# Stepwise changes to a nanobody against redox-active disulfide protein 2

Target, redox-active disulfide protein 2: MEIKVLGPGCANCEKMAEMAKKAVKELGIEAKIEKVSDIQEIMKYTMSTPGLVVNGRLKHSGKPLPSPEKVKELIKSEM

Starting nanobody, numbered sequentially along its chain: QVQLVESGGGSVQAGGSLRLSCVASGDIRSISDMGWFRQAPGKEREGVAALDVDDGEPYYADSVKGRFTVSLDNAKNTVYLQMNSLKPEDTALYYCAAALRNTPDEGDVGGLAYWGQGTQVTVSA

In silico complex, binder last:
């Protein structure tokens, strides 16, 4: 499973990455979590950060951030 | 549904300026960000500039930073791209795009939702 957290390095982007890391651990799956800060790469998916991409599919974009439970649900939906 | 209409393209010589406009219509309250992409012939489309419609926070590709300015007129639902110090390598078809707001309790959010038809910018040496 591949997870990308899209954002230019803001606090919300870091929080999204931590929620994703926790969700992966709780689900007991192996996933690569990559933080993507290059604006041109981000804009391939969305103009609203933070973004969450799971297996190439945009699952969340912008504010407000999803709850940790919602992040886990979004990741689980791609299992 | 959202419709986006670009205007303001044209031909200029290097060092010149142009201002592009993109008017949004339809379900505009669902838009979270508006921005500009460009595609030169034989190249992949690339992001140029965008802004968050709520706080006006702009962001730019490194290649245009300092030369291009994105701005929003909320009263007209119009995003602008002011292009200064134009170079021949800025020649491309410029597209307006809009991203939709995410509501975490309404399910999955798709990618970029709406695109304009494009307006041509040509910069001659």
């Amino acid at each position: 499973m591949e997870i990308k957290v899209l954002g230019p390095g803001c606090a919300n982007c870091e929080k999204m990455a931590e929620m994703a890391k926790k969700a992966v651990k709780e689900l007991g799956i192996e996933a690569k979590i990559e933080k993507v800060s290059d604006i041109q790469e981000i804009m391939k998916y969305t103009m609203s950060t933070p973004g969450l991409v799971v297996n190439g599919r945009l699952k969340h974009s912008g504010k407000p951030l999803p709850s940790p439970e919602k992040v886990k649900e979004l990741i689980k939906s791609e299992m | 549904q959202v419709q986006l209409v670009e205007s303001g393209g044209g031909s200029v010589q290097a060092g010149g300026s142009l201002r592009l406009s993109c008017v949004a219509s339809g379900d505009i309250r669902s838009i979270s960000d508006m921005g500009w992409f460009r595609q030169a012939p034989g190249k992949e489309r690339e992001g140029v500039a965008a802004l968050d419609v709520d706080d006006g926070e702009p962001y730019y590709a490194d290649s245009v930073k300092g030369r291009f300015t994105v701005s929003l007129d909320n009263a007209k639902n119009t995003v602008y791209l002011q292009m200064n110090s134009l170079k021949p390598e800025d020649t491309a078809l410029y597209y307006c795009a809009a991203a939709l707001r995410n509501t975490p309790d309404e399910g999955d959010v798709g990618g970029l939702a709406y695109w304009g038809q494009g307006t041509q910018v040509t910069v001659s040496a």

All structures and effects described here were predicted by computation, not measured in experiments.

## Step 1. D33K/A99L

D33K/A99L was predicted to be deleterious. In CDR1, D33 had packed against target M47 and S48 and hydrogen-bonded to S48, while A99 in CDR3 had grazed both. The variant could not be placed confidently, so neither the charge reversal nor the larger leucine could be singled out.

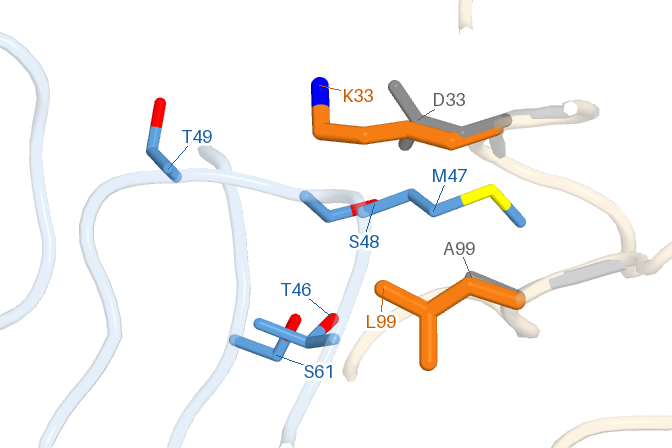
D33K/A99L overlaid on the earlier pose near target M47 and S48, with old side chains gray, new ones orange and target residues blue. Throughout, dashed lines are the polar contacts of just the one model drawn; only those that persist from model to model count as bonds in the text.

## Step 2. G110Y

G110Y was predicted to be neutral, and the starting design remained the incumbent. Neither glycine nor tyrosine at this CDR3 position contacted the target steadily, although binder P104 lost its packing against target P66.

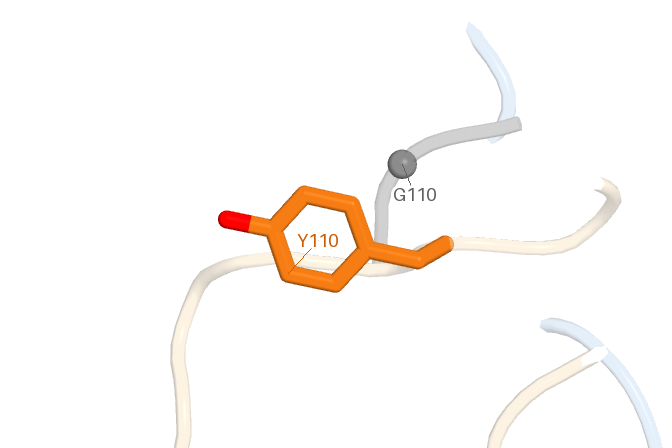
G110Y, with no target residue near enough to be drawn.

## Step 3. N102G/P104V

The CDR3 pair N102G/P104V ranked about level with the incumbent and was not retained. N102 had hydrogen-bonded to target H60, and P104 had contacted target H60, P64, P66 and K70. In a shifted pose, G102 and V104 formed backbone hydrogen bonds with target S61 and K59, respectively, and V104 packed against target L58. One set of contacts apparently compensated for the other.

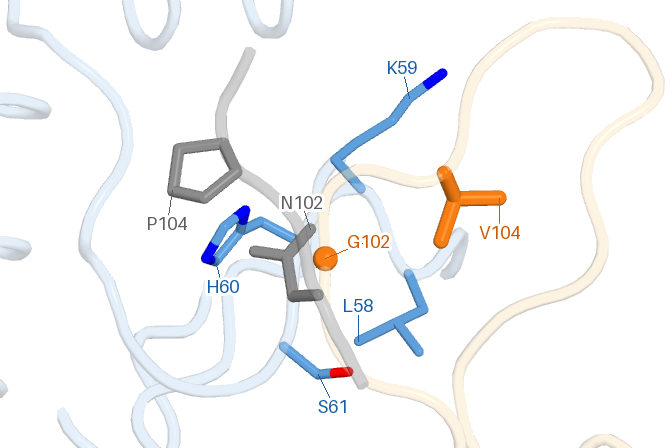
N102G/P104V near target L58 to S61, with the old binder overlaid on the new pose.

## Step 4. A99Q

A99Q was predicted to stabilize the complex and became the incumbent. Where alanine had only grazed the target, glutamine packed against target T46 and hydrogen-bonded to T46, S61 and the M47 backbone. Its amide, both donor and acceptor, evidently suited this polar patch, outweighing the lost contacts of binder S32 with target S48 and binder N102 with target H60.

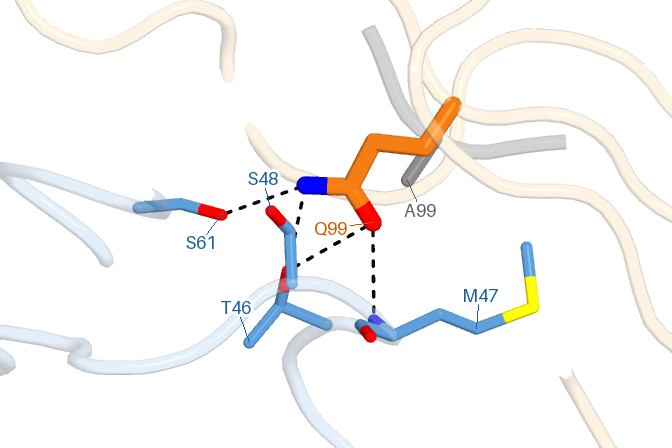
A99Q beside target T46, M47, S48 and S61.

## Step 5. D33Y/A98E

D33Y/A98E gave a poorer predicted binder. It replaced the aspartate bonded to target S48 with a bulky ring and put a charge at CDR3 position 98, which had skimmed target M47. No reliable pose emerged, and either change could have been responsible.

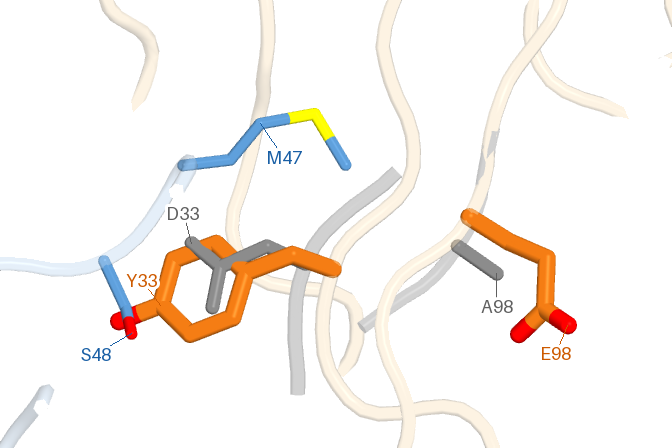
D33Y/A98E with target M47 and S48.

## Step 6. D33Q/Y59L

No clear effect was predicted for D33Q/Y59L, which was set aside. Q33 still packed against target M47 and S48 but lacked the hydrogen bond to S48. In CDR2, L59 touched target M43, whereas tyrosine had touched I39. A new salt bridge from binder E57 to target K63 may have offset the loss of framework contacts from binder E46 and A61 to target Q40.

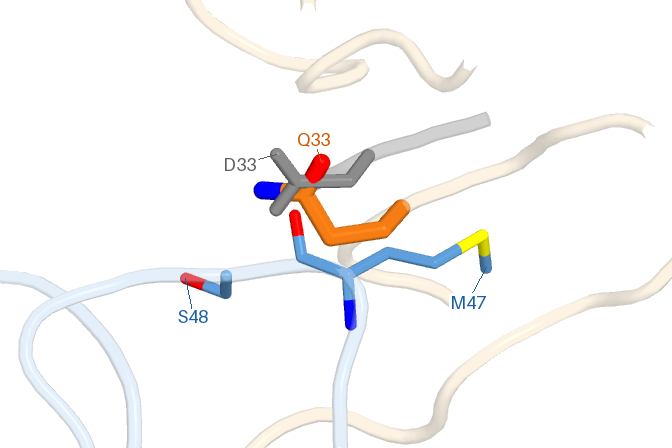
D33Q beside target M47 and S48.

## Step 7. D33N/L112I

D33N/L112I was predicted to bind better and was carried forward. N33 preserved the aspartate's contacts and added a hydrogen bond to the target M47 backbone, plausibly because an amide can donate where a carboxylate cannot. In CDR3, I112 kept leucine's packing on target M47 but not on T46. Binder D108 also gained a salt bridge with target K59, and binder V109 packed against target H60. The contributions of the two changes were not separated.

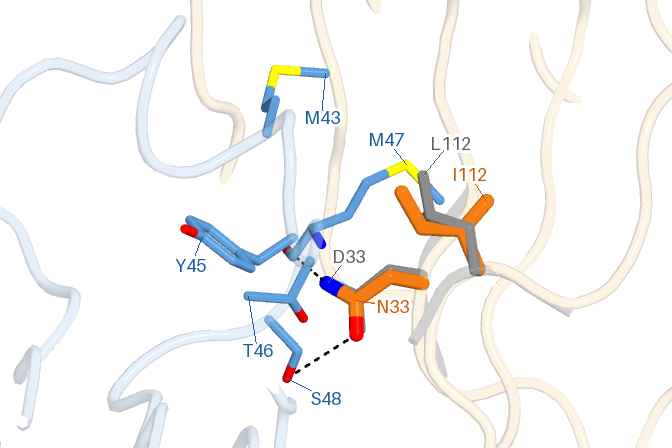
D33N/L112I near target M43 and Y45 to S48.

## Step 8. Y59V/T103A

Y59V/T103A ranked better and became the incumbent. V59 packed against target I39 as tyrosine had, so a small aliphatic side chain seemed sufficient there. CDR3 position 103 had no steady target contact before or after. The contacts did not explain the gain.

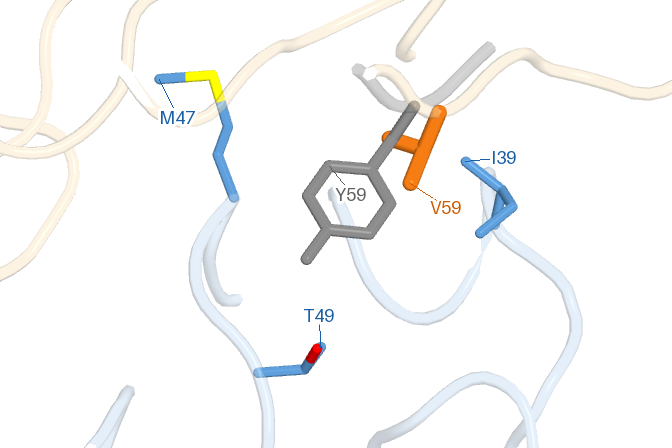
Y59V with target I39, M47 and T49.

## Step 9. N102G/G111P

N102G/G111P was predicted to be strongly deleterious. Glycine removed the hydrogen bond that N102 now made to the target S61 backbone, and binder N33 lost its bond to target S48. Position 111 in CDR3 made no steady contact as either residue. Both changes alter backbone flexibility and may have disturbed the loop.

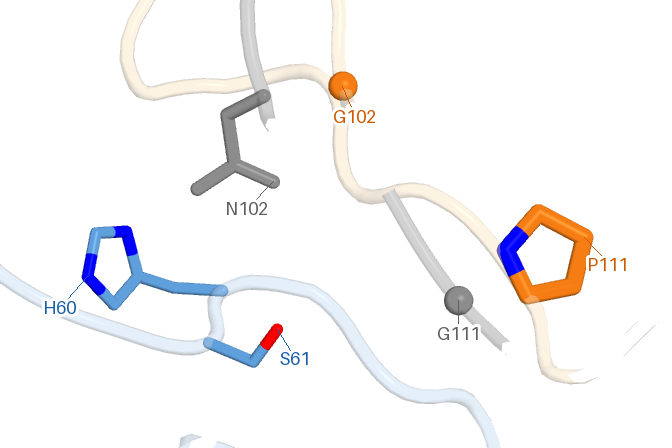
N102G/G111P near target H60 and S61.

## Step 10. G111P

G111P alone also ranked worse, though less severely, suggesting that N102G had added to the previous penalty. Proline only brushed target L58. Binder Q99 and V109 gained contacts, but binder V59 left target I39, and binder E46 and A61 left target Q40. A stiffer CDR3 may have favored one side of the interface at the other's expense.

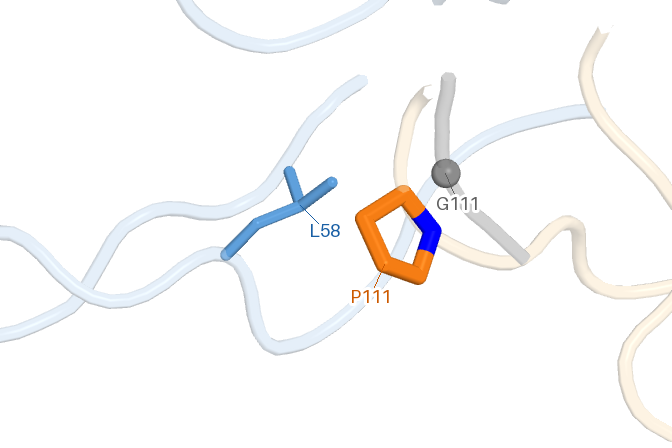
G111P beside target L58.

## Step 11. G35L/G110Q

G35L/G110Q was predicted to destabilize the complex greatly. G35 in CDR1 had lightly touched target M47, while G110 had no steady partner. With side chains added at both sites, the binder had no dependable pose from which to assign the cause.

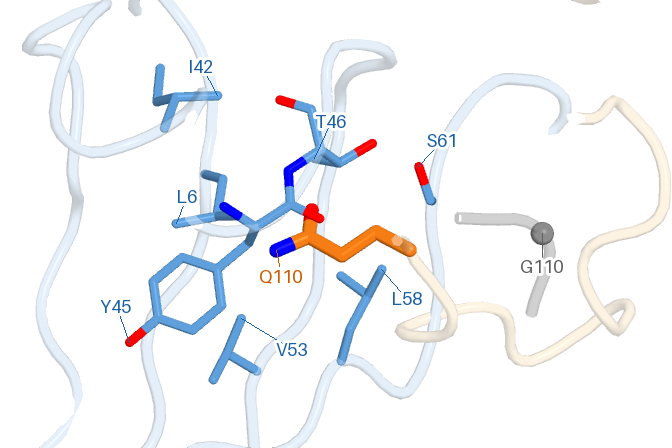
G110Q overlaid on the earlier pose, with target residues including Y45, T46, L58 and S61.

## Step 12. A50I

A50I produced a much poorer predicted binder. In CDR2, alanine had packed against target M47, and isoleucine reached M43 as well, but binder E46 and A61 lost contact with target Q40. The extra bulk may have kept the framework from settling against the target helix.

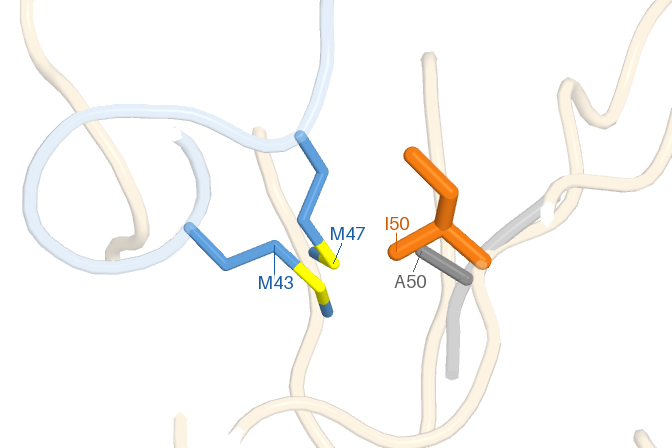
A50I against target M43 and M47.

## Step 13. N33L

N33L was predicted to bind far worse, and no confident pose was found. Leucine is close to asparagine in size but cannot supply its hydrogen bonds to target S48 and the M47 backbone. This pointed to a need for polarity at position 33.

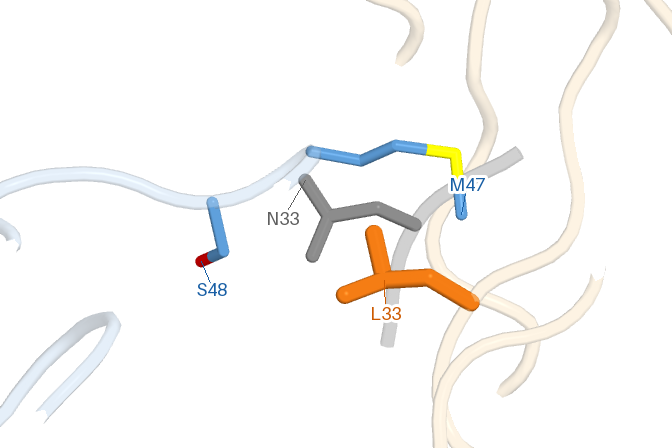
N33L with target M47 and S48.

## Step 14. A97T/I112R

A97T/I112R ranked far worse. In CDR3, T97 packed more closely on target M47 than alanine had, but R112 lost the packing that isoleucine had by then made with target T46 and M47. Contacts with target Q40 and H60 were also lost. A long, charged side chain probably suited this hydrophobic contact poorly, although I112R was not tested alone.

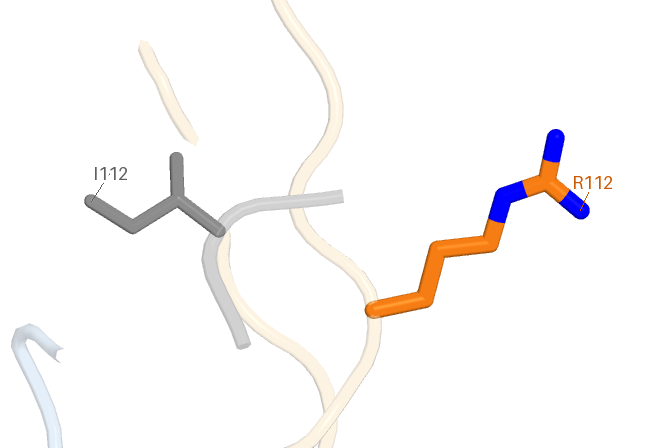
I112R, with the old binder overlaid on the new pose and no target residue near enough to be drawn.

## Step 15. G35L

By itself, G35L was predicted to be highly deleterious and again left the pose uncertain. It was therefore sufficient to account for the outcome of step 11. The absence of a side chain at position 35 probably left room for target M47.

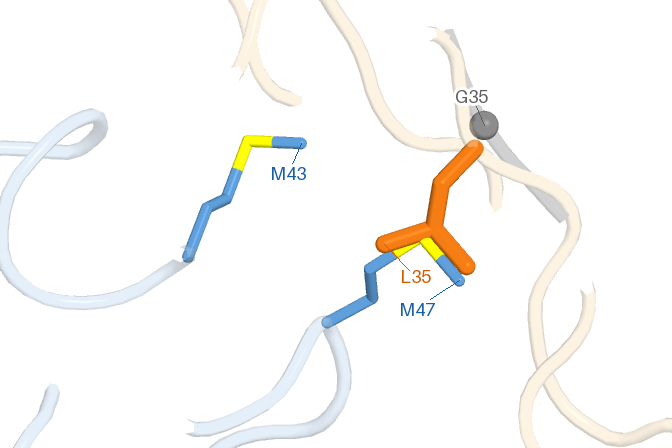
G35L overlaid on the earlier pose near target M43 and M47.

## Step 16. A98W

Marked destabilization was predicted for A98W. Despite its size, tryptophan touched target M47 as faintly as alanine had. Binder Q99 gained a hydrogen bond to the target S48 backbone, but binder N33, E46 and N102 lost contacts with target S48, Q40 and S61, respectively. The ring seemed to disturb the surrounding interface while contributing little itself.

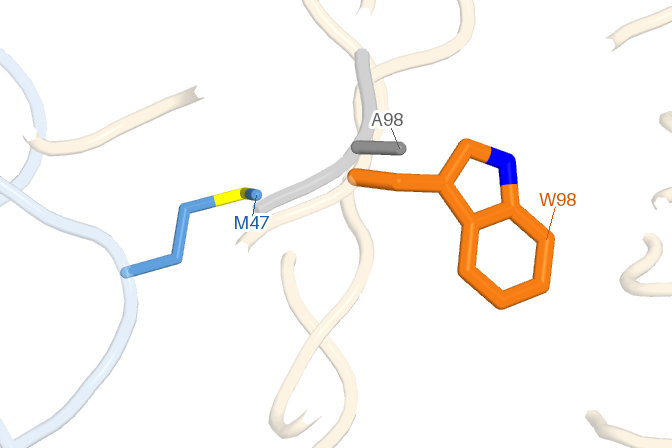
A98W near target M47.

## Step 17. A50W/V59F

A50W/V59F was predicted to bind worse. W50 extended alanine's packing on target M47 to I39 and M43, while F59 lost valine's contact with I39. Binder N33 lost both hydrogen bonds, and binder D108 approached the like-charged target E78. These costs apparently outweighed the wider packing and a new salt bridge from binder E44 to target K44.

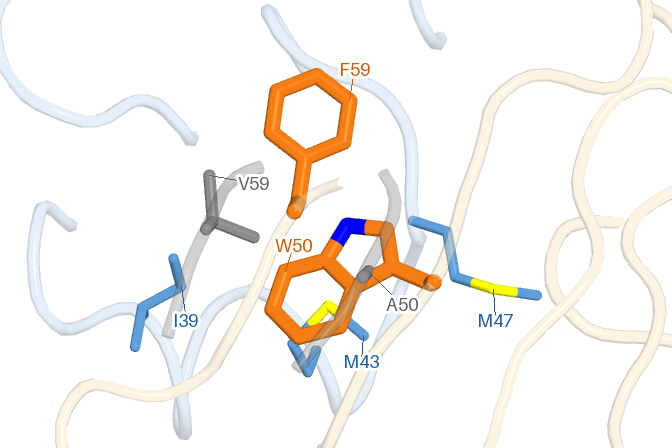
A50W/V59F with target I39, M43 and M47.

## Step 18. N102G/P104V

On the current incumbent, N102G/P104V was predicted to be beneficial and was adopted. G102 gave up asparagine's bond to the target S61 backbone, but V104 packed against target L58, K59 and H60, where proline had no steady contact and binder V109 had previously packed. Binder D105 gained packing on target R57 and a backbone hydrogen bond with target L58, and binder Q99 bonded to the target S48 backbone.

Replacing proline frees the backbone, which may have let CDR3 lie along the target strand. The same pair had been neutral in step 3, when P104 still had contacts to lose, so its value apparently depended on the intervening changes.

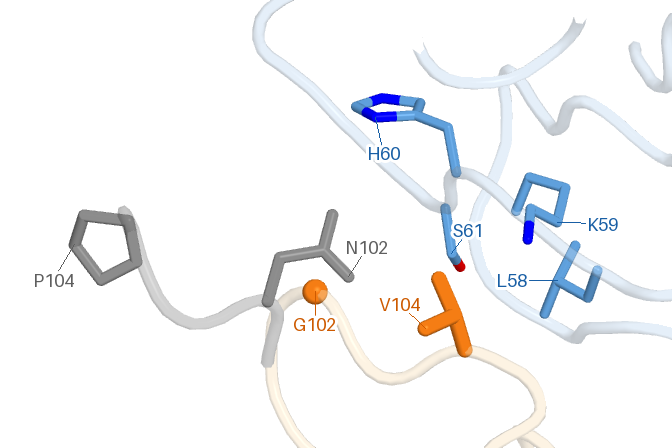
N102G/P104V along target L58 to S61, with the old binder overlaid on the new pose.

## Step 19. D105F

D105F ranked far below the incumbent. In CDR3, aspartate had packed against target R57 and L58 and made two hydrogen bonds to the L58 backbone, of which phenylalanine kept only the L58 packing. Binder V104 and Q99 also lost contacts, despite a new backbone bond between binder G111 and target Y45. A short polar side chain seemed important for holding the loop against the strand.

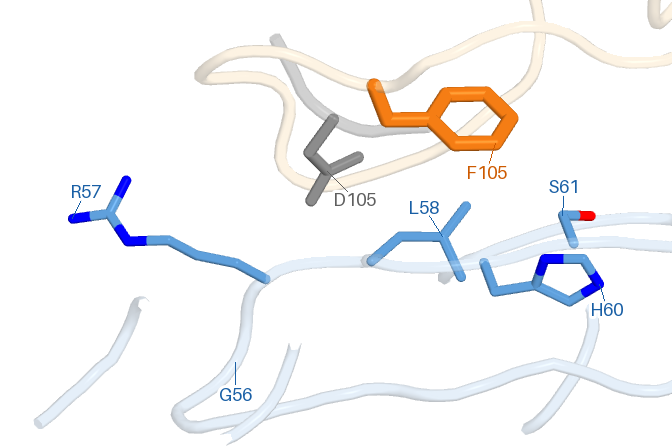
D105F beside target G56, R57, L58, H60 and S61.

## Final design and preferences of the target

The best design was that of step 18, which carried D33N/Y59V/A99Q/N102G/T103A/P104V/L112I. It ranked far better than the starting nanobody, and its interface was predicted with confidence.

Final sequence: QVQLVESGGGSVQAGGSLRLSCVASGDIRSISNMGWFRQAPGKEREGVAALDVDDGEPVYADSVKGRFTVSLDNAKNTVYLQMNSLKPEDTALYYCAAQLRGAVDEGDVGGIAYWGQGTQVTVSA

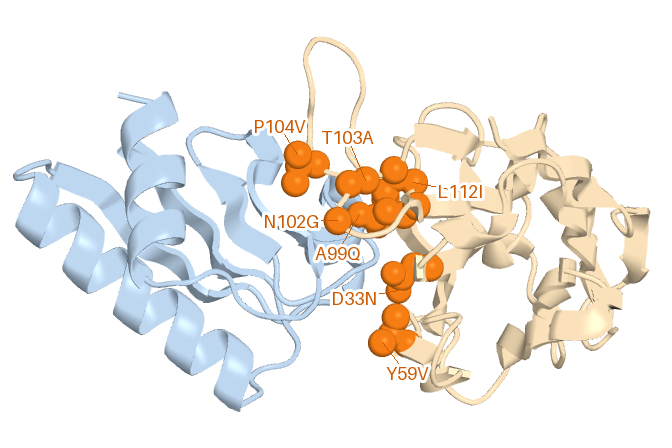
The final complex, with the target pale blue, the binder pale orange and side chains that differ from the start as orange spheres.

The predictions favored a close fit around target M47, with hydrophobic packing from binder F37, A50 and I112 and room left by G35. Beside it, they favored amides at binder positions 33 and 99, which hydrogen-bonded to target T46, S48, S61 and the M47 backbone. Along target R57 to H60, they favored a small hydrophobic residue at binder 104, introduced together with G102, and a short polar one at 105. On the target helix, binder V59 covered I39, while binder E46, G47 and A61 engaged Q40.

The predictions disfavored added bulk at binder positions 35, 50 and 98, hydrophobic replacement of N33 or D105, proline at 111 and probably a charge at 112. Extra local packing did not help when established contacts elsewhere in the interface were lost.